An aspartate on a target helix anchors this site, drawing a lysine and an arginine of the starting antibody Fv into salt bridges. The target is a resolvase/invertase-type recombinase catalytic domain-containing protein from Dactylosporangium, possibly just one domain of it.

Target sequence: MDANLPPLRAVIYLRQMTHVAECAAHADRHGYDTVDTVHDPDGVLLQELLNRAMLGELDVIVTWDYAGLPHNTVPRVELVEQSR

Starting design: VH: QVQLLESGGKLVKPGGSLRLSCAASGFSFRSKAMIWIRQAPGKGLEWISYINKDSSTIIYADSLMGRFTISRDNAKNSLYLQMNSLRTEDTAVYYCARVLVTIKTRDETVDIVDHWGQGTLVTVSS VL: DIVMTQSPLSLPVTPGEPASISCRSSQSLLNSAGLNALEWYLQKPGQSPQLLIYLASNRDSGVPDRFSGSGSGTDFTLKISRVEAEDAGVYYCMQTFQKPHTFGGGTKVEIK

Modelled complex:
């Protein structure tokens, strides 16, 4: 990312925190501004997260292996397990 | 690679002042909370100050009695500690450390502190 | 402030034998979502501390699997299944449940 452009704002979203450090490292490698890290074991916070994306509060969702998130909507979704 | 490099530690007399710097590289500094921790010679670790990413939350250990000021410059990827009215008990190696991630659950937070610098020695002696 | 108490203070170990270090907090570190806000660090002689375990039981990247963390609430344990010479140093637990973050007093592991 160009150093003069604001970084993409990322939210780390995980059902289980086993891989939170790997997701944070992924965001760092891509130069994202991680604005939130959400622990959602029951899946009940997902719609609120997507609503925040629609309100322009984030650009990227970073997660480990949860493929149930939309991939072609306003927030970009990145699966860290697959990028390995 | 993640690097944190502290500088500015030196010998100062009691009552003096000193400014420490911590240069960060290899990660998104502006998105991370940062901490200063110190370790007196032969002693354990003491948390001394915390600053969140936009400086809106700053917390000090009570033992500092208002003598230290933490600050950051996100454009320069730098963290600072201004130390005033130094005392002999402030003699320590000073480390900066990053908070890799803060996990929010409702109104609770859990921090993960994953990387420490090499430290800089401050000696306060007559 | 949350007080963290470690035991033992000193732990001499023969290489290849197991080691166990205890950390107790003055209040629960378990948050409402079931996460324990406890970390373990190793400070080798002449070095800065390095993270071993976060969230009580998760190994940081590159930490050998002979290190394991367990426990919940107020009682936590770090185990080394087979101590190696490079494991010598001072081990610290730290809570990140609230600020100020606070450390245990340290456990010095020495190789006999």

All structures and binding effects described here are computed predictions, not measurements. Numbering runs sequentially along each chain. Binder residues are marked VH or VL, and unmarked residues are the target's.

That aspartate is D28, and its partners are VH K32 and VH R98. Nearby, CDR-H3 covers the nonpolar M17, V20, A21 and A24, while VL L35 rests against M17 and H39. Each design is built from and compared with the reference, the best design so far.

## VL 33

What does A to S at position 33 of VL do?

Prediction: The design outperforms the start in silico and becomes the reference. In CDR-L1, alanine only grazes H39. Serine sits against it and adds a hydrogen bond, so a small hydroxyl group seems to suit this polar ring.

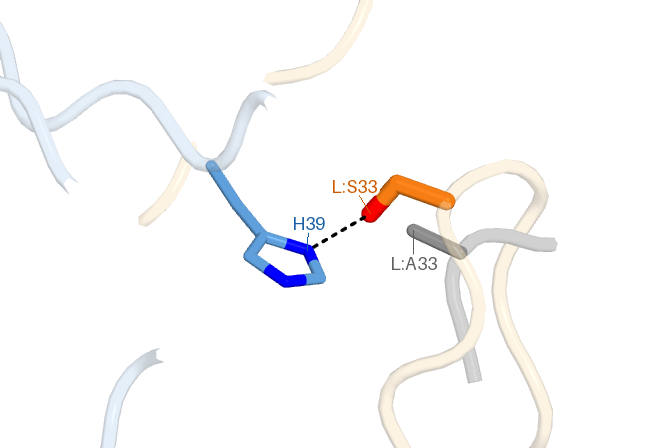
A to S at VL position 33 beside H39, with the old side chain gray, the new one orange and the target blue. These views use one predicted model apiece and draw its polar contacts as dashes; the text follows the consensus of the predictions, so the two can differ.

## VH 53 and 108

What follows from K to R at position 53 and E to D at position 108, both in VH?

Prediction: The computed effect is positive, and both swaps carry forward. In CDR-H2, arginine keeps lysine's salt bridge to D33 and trades a hydrogen bond to the T34 backbone for contact with V35. VH S31 gains hydrogen bonds to D33 and the T34 backbone. VH 108 has no lasting contact either way, making arginine the likelier, though unproven, contributor.

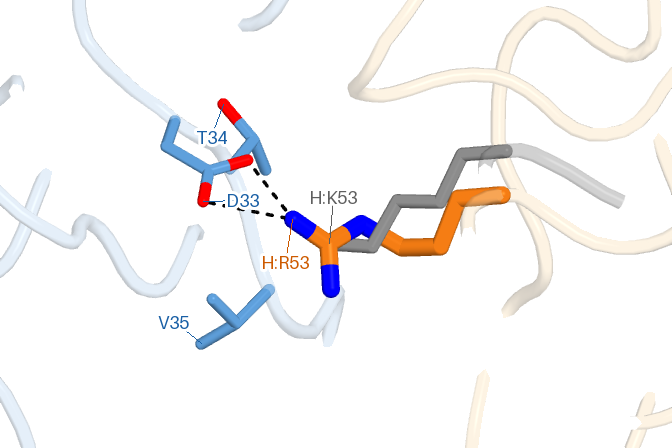
K to R at VH position 53, with D33, T34 and V35.

## VH 32 and VL 35

How about K to Y at VH position 32 with L to D at VL position 35?

Prediction: This design underperforms in silico. In CDR-H1, tyrosine replaces the D28 salt bridge with a hydrogen bond and packing. The new aspartate hydrogen-bonds to H39 but gives up leucine's nonpolar contact with M17. Either loss could matter.

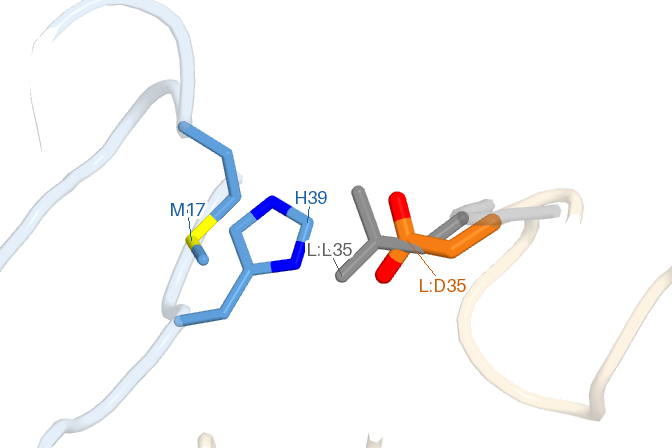
L to D at VL position 35, with M17 and H39.

## VH 106 and VL 35

What if R to E at VH position 106 accompanies L to F at VL position 35?

Prediction: The computed effect is strongly negative. In CDR-H3, glutamate loses arginine's contact with L45 and may be repelled by this acidic target. Phenylalanine still meets M17 and H39, but VH I103 leaves H39. The swaps' effects cannot be separated.

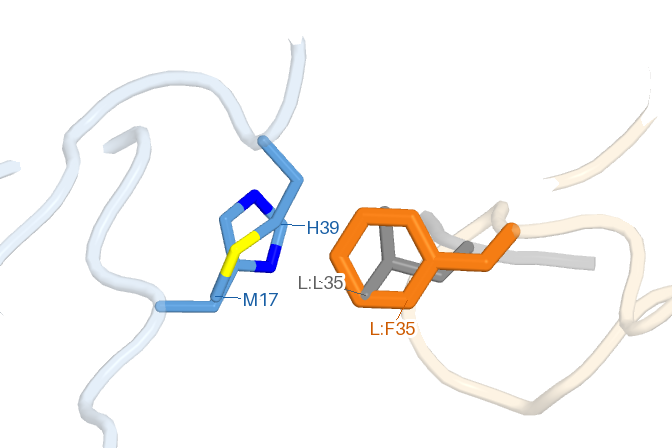
L to F at VL position 35, with M17 and H39.

## VL 101

Does H to Y at position 101 of VL matter?

Prediction: The swap is computed to be about neutral and is not kept. Neither residue at this CDR-L3 position steadily engages the target, although VH R106 loses touch with L45.

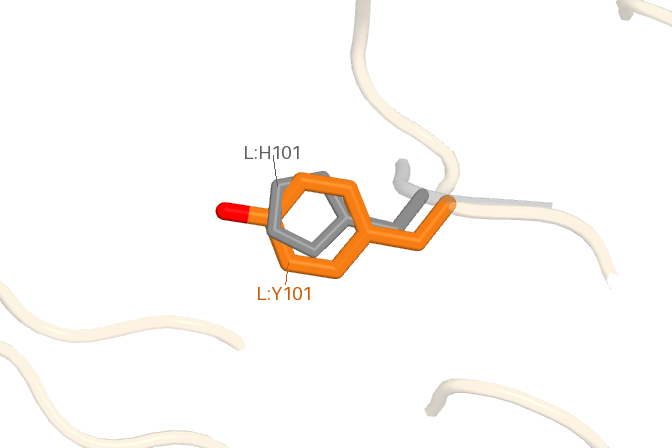
H to Y at VL position 101, with no target residue close enough to draw.

## VH 32 and 103

What comes of K to Q at position 32 and I to L at position 103 in VH?

Prediction: The pair is computed to be unfavorable. Neutral glutamine forfeits the D28 salt bridge, while leucine in CDR-H3 keeps M17 but loses H39. The missing charge is a plausible cause, as is the altered shape.

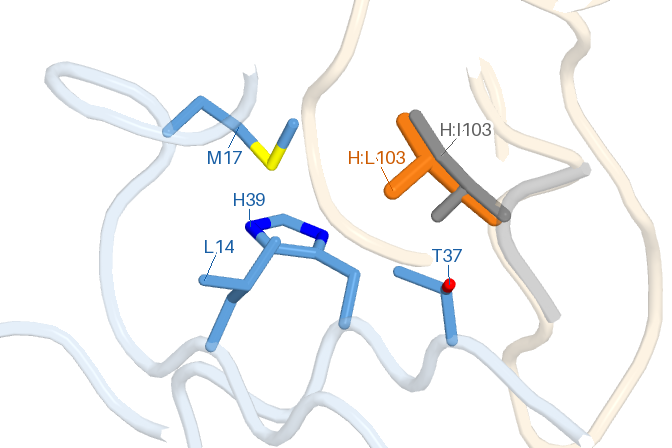
I to L at VH position 103, with L14, M17, T37 and H39.

## VH 28 and 31

How do S to N at position 28 and S to T at position 31 of VH fare?

Prediction: The design roughly ties in silico, so the reference stays. In CDR-H1, asparagine exchanges a backbone hydrogen bond to D28 for a bond to the Y32 backbone. Threonine loses serine's bonds to D33 and T34, but VH R53 picks up the T34 backbone, perhaps compensating.

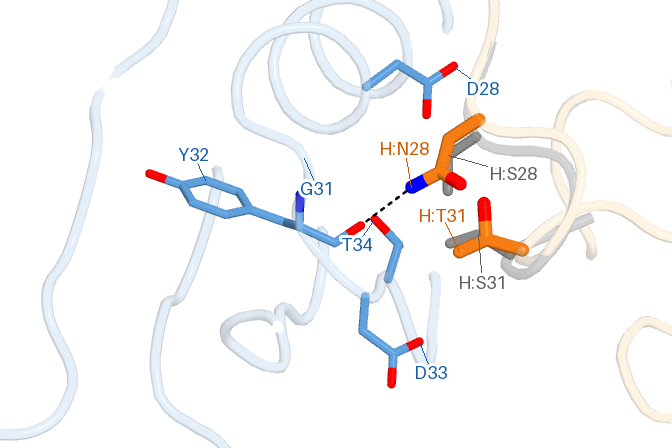
S to N at VH position 28 and S to T at VH position 31, with D28 and G31 through T34.

## VH 28 and 112

What about S to V at position 28 with I to V at position 112 in VH?

Prediction: The pair is computed to be favorable and gives the new reference. VH V28 retains serine's backbone hydrogen bond and packing with D28 while also reaching G31, whose lack of a side chain may leave room for valine. VH R98 regains its D28 salt bridge, though VH S31 loses its hydrogen bonds. VH 112, in CDR-H3, merely drops a faint contact with V20. Neither swap is tested alone.

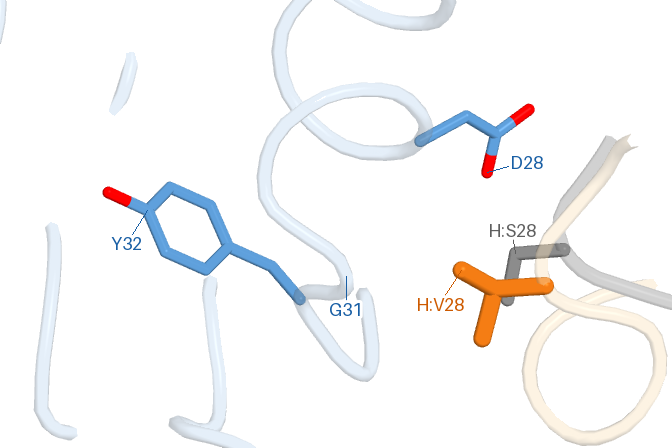
S to V at VH position 28, with D28, G31 and Y32.

## VH 31

What happens with S to K at position 31 of VH?

Prediction: The design underperforms by a wide margin in silico. Serine lies against D33 and T34, whereas lysine keeps only D33 and forms no salt bridge. VH V28 also detaches from D28 and G31, suggesting that the long side chain displaces the loop.

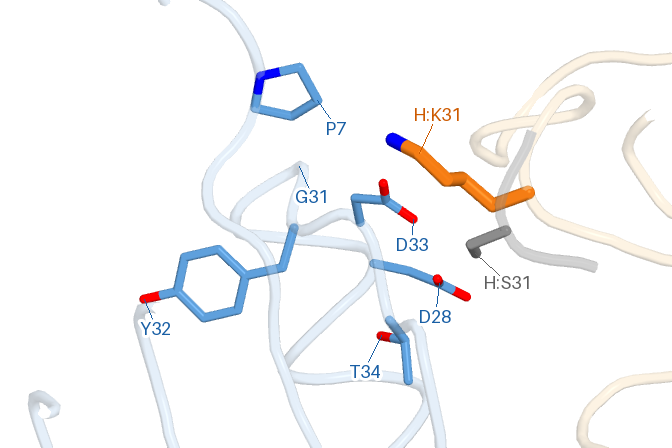
S to K at VH position 31, with P7, D28 and G31 through T34.

## VH 27 and VL 55

Where do F to L at VH position 27 and L to N at VL position 55 lead?

Prediction: The modelled effect is negative. Both residues at VH 27, in CDR-H1, only skim D28, but VH V28 loses its backbone hydrogen bond. In CDR-L2, polar asparagine keeps little of leucine's contact with M17, which probably prefers a nonpolar neighbor.

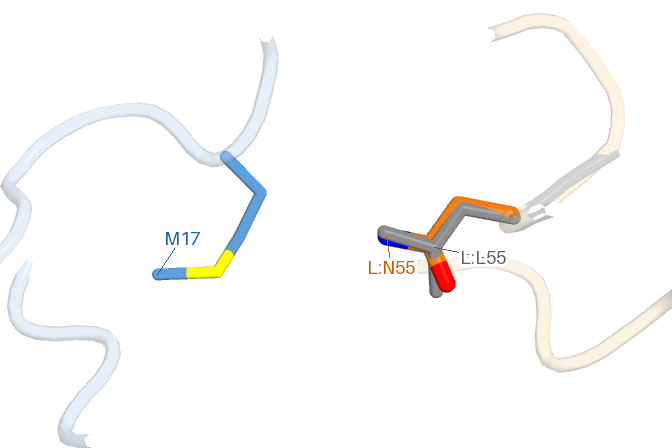
L to N at VL position 55, with M17.

## VH 31 and VL 35

How does S to L at VH position 31 combine with L to Y at VL position 35?

Prediction: The combination is computed to be highly unfavorable. Leucine trades T34 for P7, and tyrosine keeps M17 and H39 while adding a hydrogen bond to the latter. However, the binder shifts and VH V28 leaves D28 and G31, possibly because of bulk at either position.

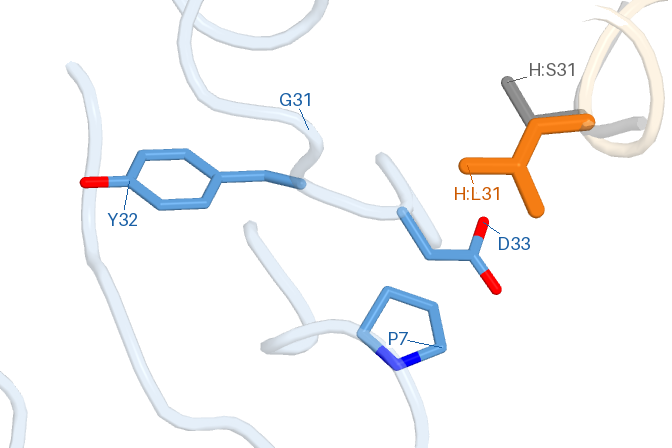
S to L at VH position 31, with P7, G31, Y32 and D33, the old binder laid onto the new pose.

## VH 27 and VL 35

What results from F to K at VH position 27 plus L to M at VL position 35?

Prediction: The design underperforms the reference in silico. Lysine finds no steady partner, and methionine preserves leucine's contacts with M17 and H39. The cost may be indirect, since VH V28 loses its backbone bond to D28 and VH R30 parts from D33.

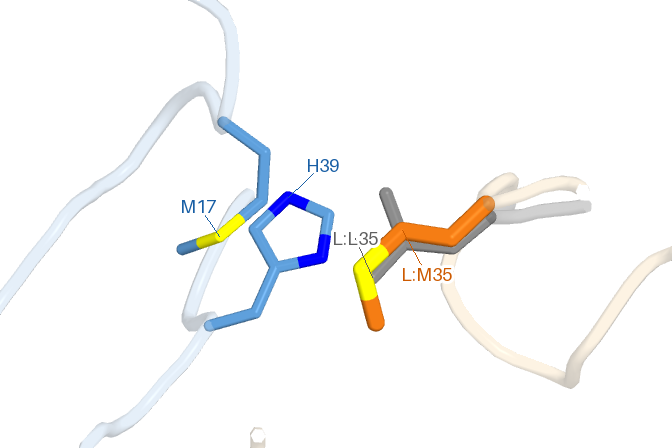
L to M at VL position 35, with M17 and H39.

## VH 27 and VL 35 again

And F to R at VH position 27 with L to S at VL position 35?

Prediction: These swaps are computed to be unfavorable. Arginine hydrogen-bonds to the target's R29 backbone, but the VH V28 backbone bond again disappears. Serine scarcely reaches M17 and H39, and is probably too small to fill leucine's place.

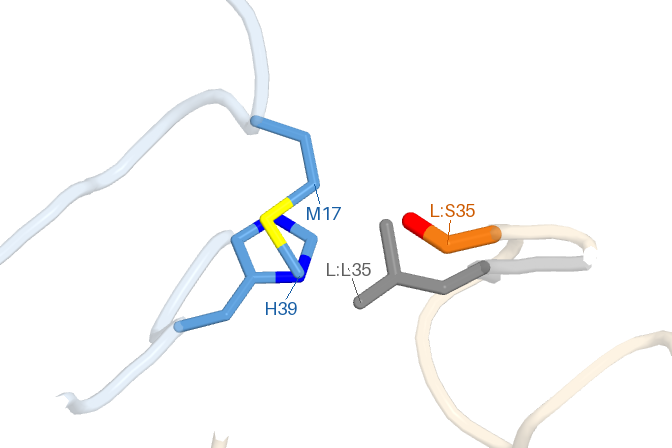
L to S at VL position 35, with M17 and H39.

## VH 106

What does R to K at position 106 of VH change?

Prediction: Very little changes in silico, and arginine stays. Lysine keeps the charge but only brushes L45, suggesting that close packing there is dispensable.

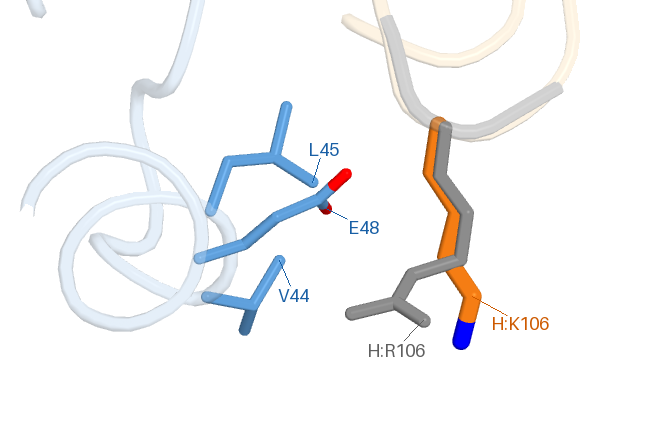
R to K at VH position 106, with V44, L45 and E48.

## VH 106 and VL 35 again

How does the design respond to R to H at VH position 106 and L to Q at VL position 35?

Prediction: A large negative effect is computed. Histidine makes only glancing contact with V44 and L45. Glutamine hydrogen-bonds to H39 but abandons M17, while VH I103 and VL S33 both lose H39. The new bond seems a poor exchange, though the lost charge at VH 106 may also count.

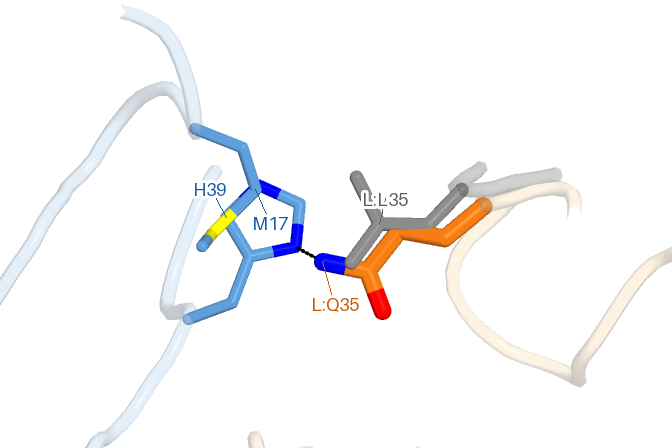
L to Q at VL position 35, with M17 and H39.

## VH 31 again

What is the effect of S to R at position 31 of VH?

Prediction: The swap is computed to be unfavorable. Arginine forms a salt bridge with D33 but loses T34, and VH V28 comes away from D28 and G31. The bridge may explain why it costs less than lysine.

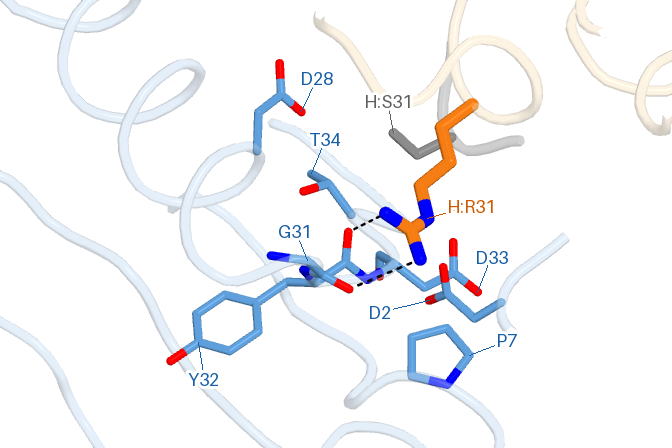
S to R at VH position 31, with target residues including D28, D33 and T34.

## VL 58

How does N to S at position 58 of VL turn out?

Prediction: The design is about level with the reference in silico and is not adopted. In CDR-L2, asparagine's faint contacts with M17 and T18 vanish, and VL L55 also leaves M17 without evident cost.

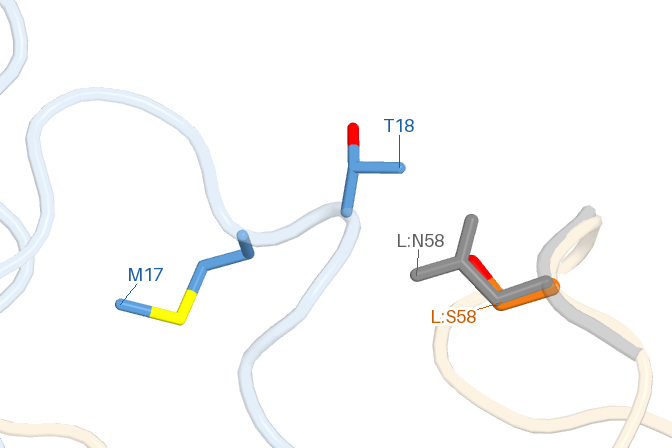
N to S at VL position 58, with M17 and T18.

## The resulting design

The best design is the one that introduces VH V28 and VH V112, and it also carries VL S33, VH R53 and VH D108. It far outperforms the start in silico, with a confidently predicted interface.

Final sequence: VH: QVQLLESGGKLVKPGGSLRLSCAASGFVFRSKAMIWIRQAPGKGLEWISYINRDSSTIIYADSLMGRFTISRDNAKNSLYLQMNSLRTEDTAVYYCARVLVTIKTRDDTVDVVDHWGQGTLVTVSS VL: DIVMTQSPLSLPVTPGEPASISCRSSQSLLNSSGLNALEWYLQKPGQSPQLLIYLASNRDSGVPDRFSGSGSGTDFTLKISRVEAEDAGVYYCMQTFQKPHTFGGGTKVEIK

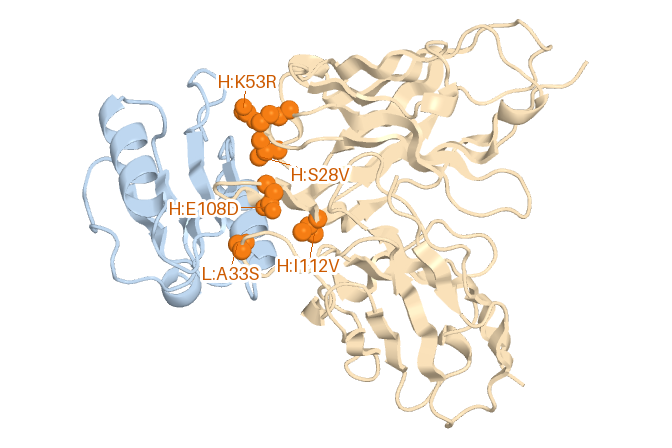
The final complex, with the target pale blue, the binder pale orange and side chains that differ from the start as orange spheres.

## What does this target want from a binder?

The predictions favor positive side chains facing the aspartates: VH K32 and VH R98 at D28, VH R53 at D33, and VH K104 at D36. The backbone of VH K104 also pairs with those of T37 and H39.

They favor aliphatic side chains over the nonpolar patch, with VH L100 on A21 and A24, VH V101 on V20, and VH I103, VL L35 and VL L55 around M17. A serine at VL 33 supplies a hydrogen bond to H39, the only gain traced to a single swap. In CDR-H1, compact residues appear to fit best, with valine at VH 28 and serine at VH 31.

The predictions disfavor long side chains at VH 31, even one that makes a salt bridge. Every design replacing VH F27, VH K32 or VL L35 also underperforms in silico, though always alongside a second swap. A new polar contact tends not to pay when it comes with loosening CDR-H1 from D28 or uncovering M17.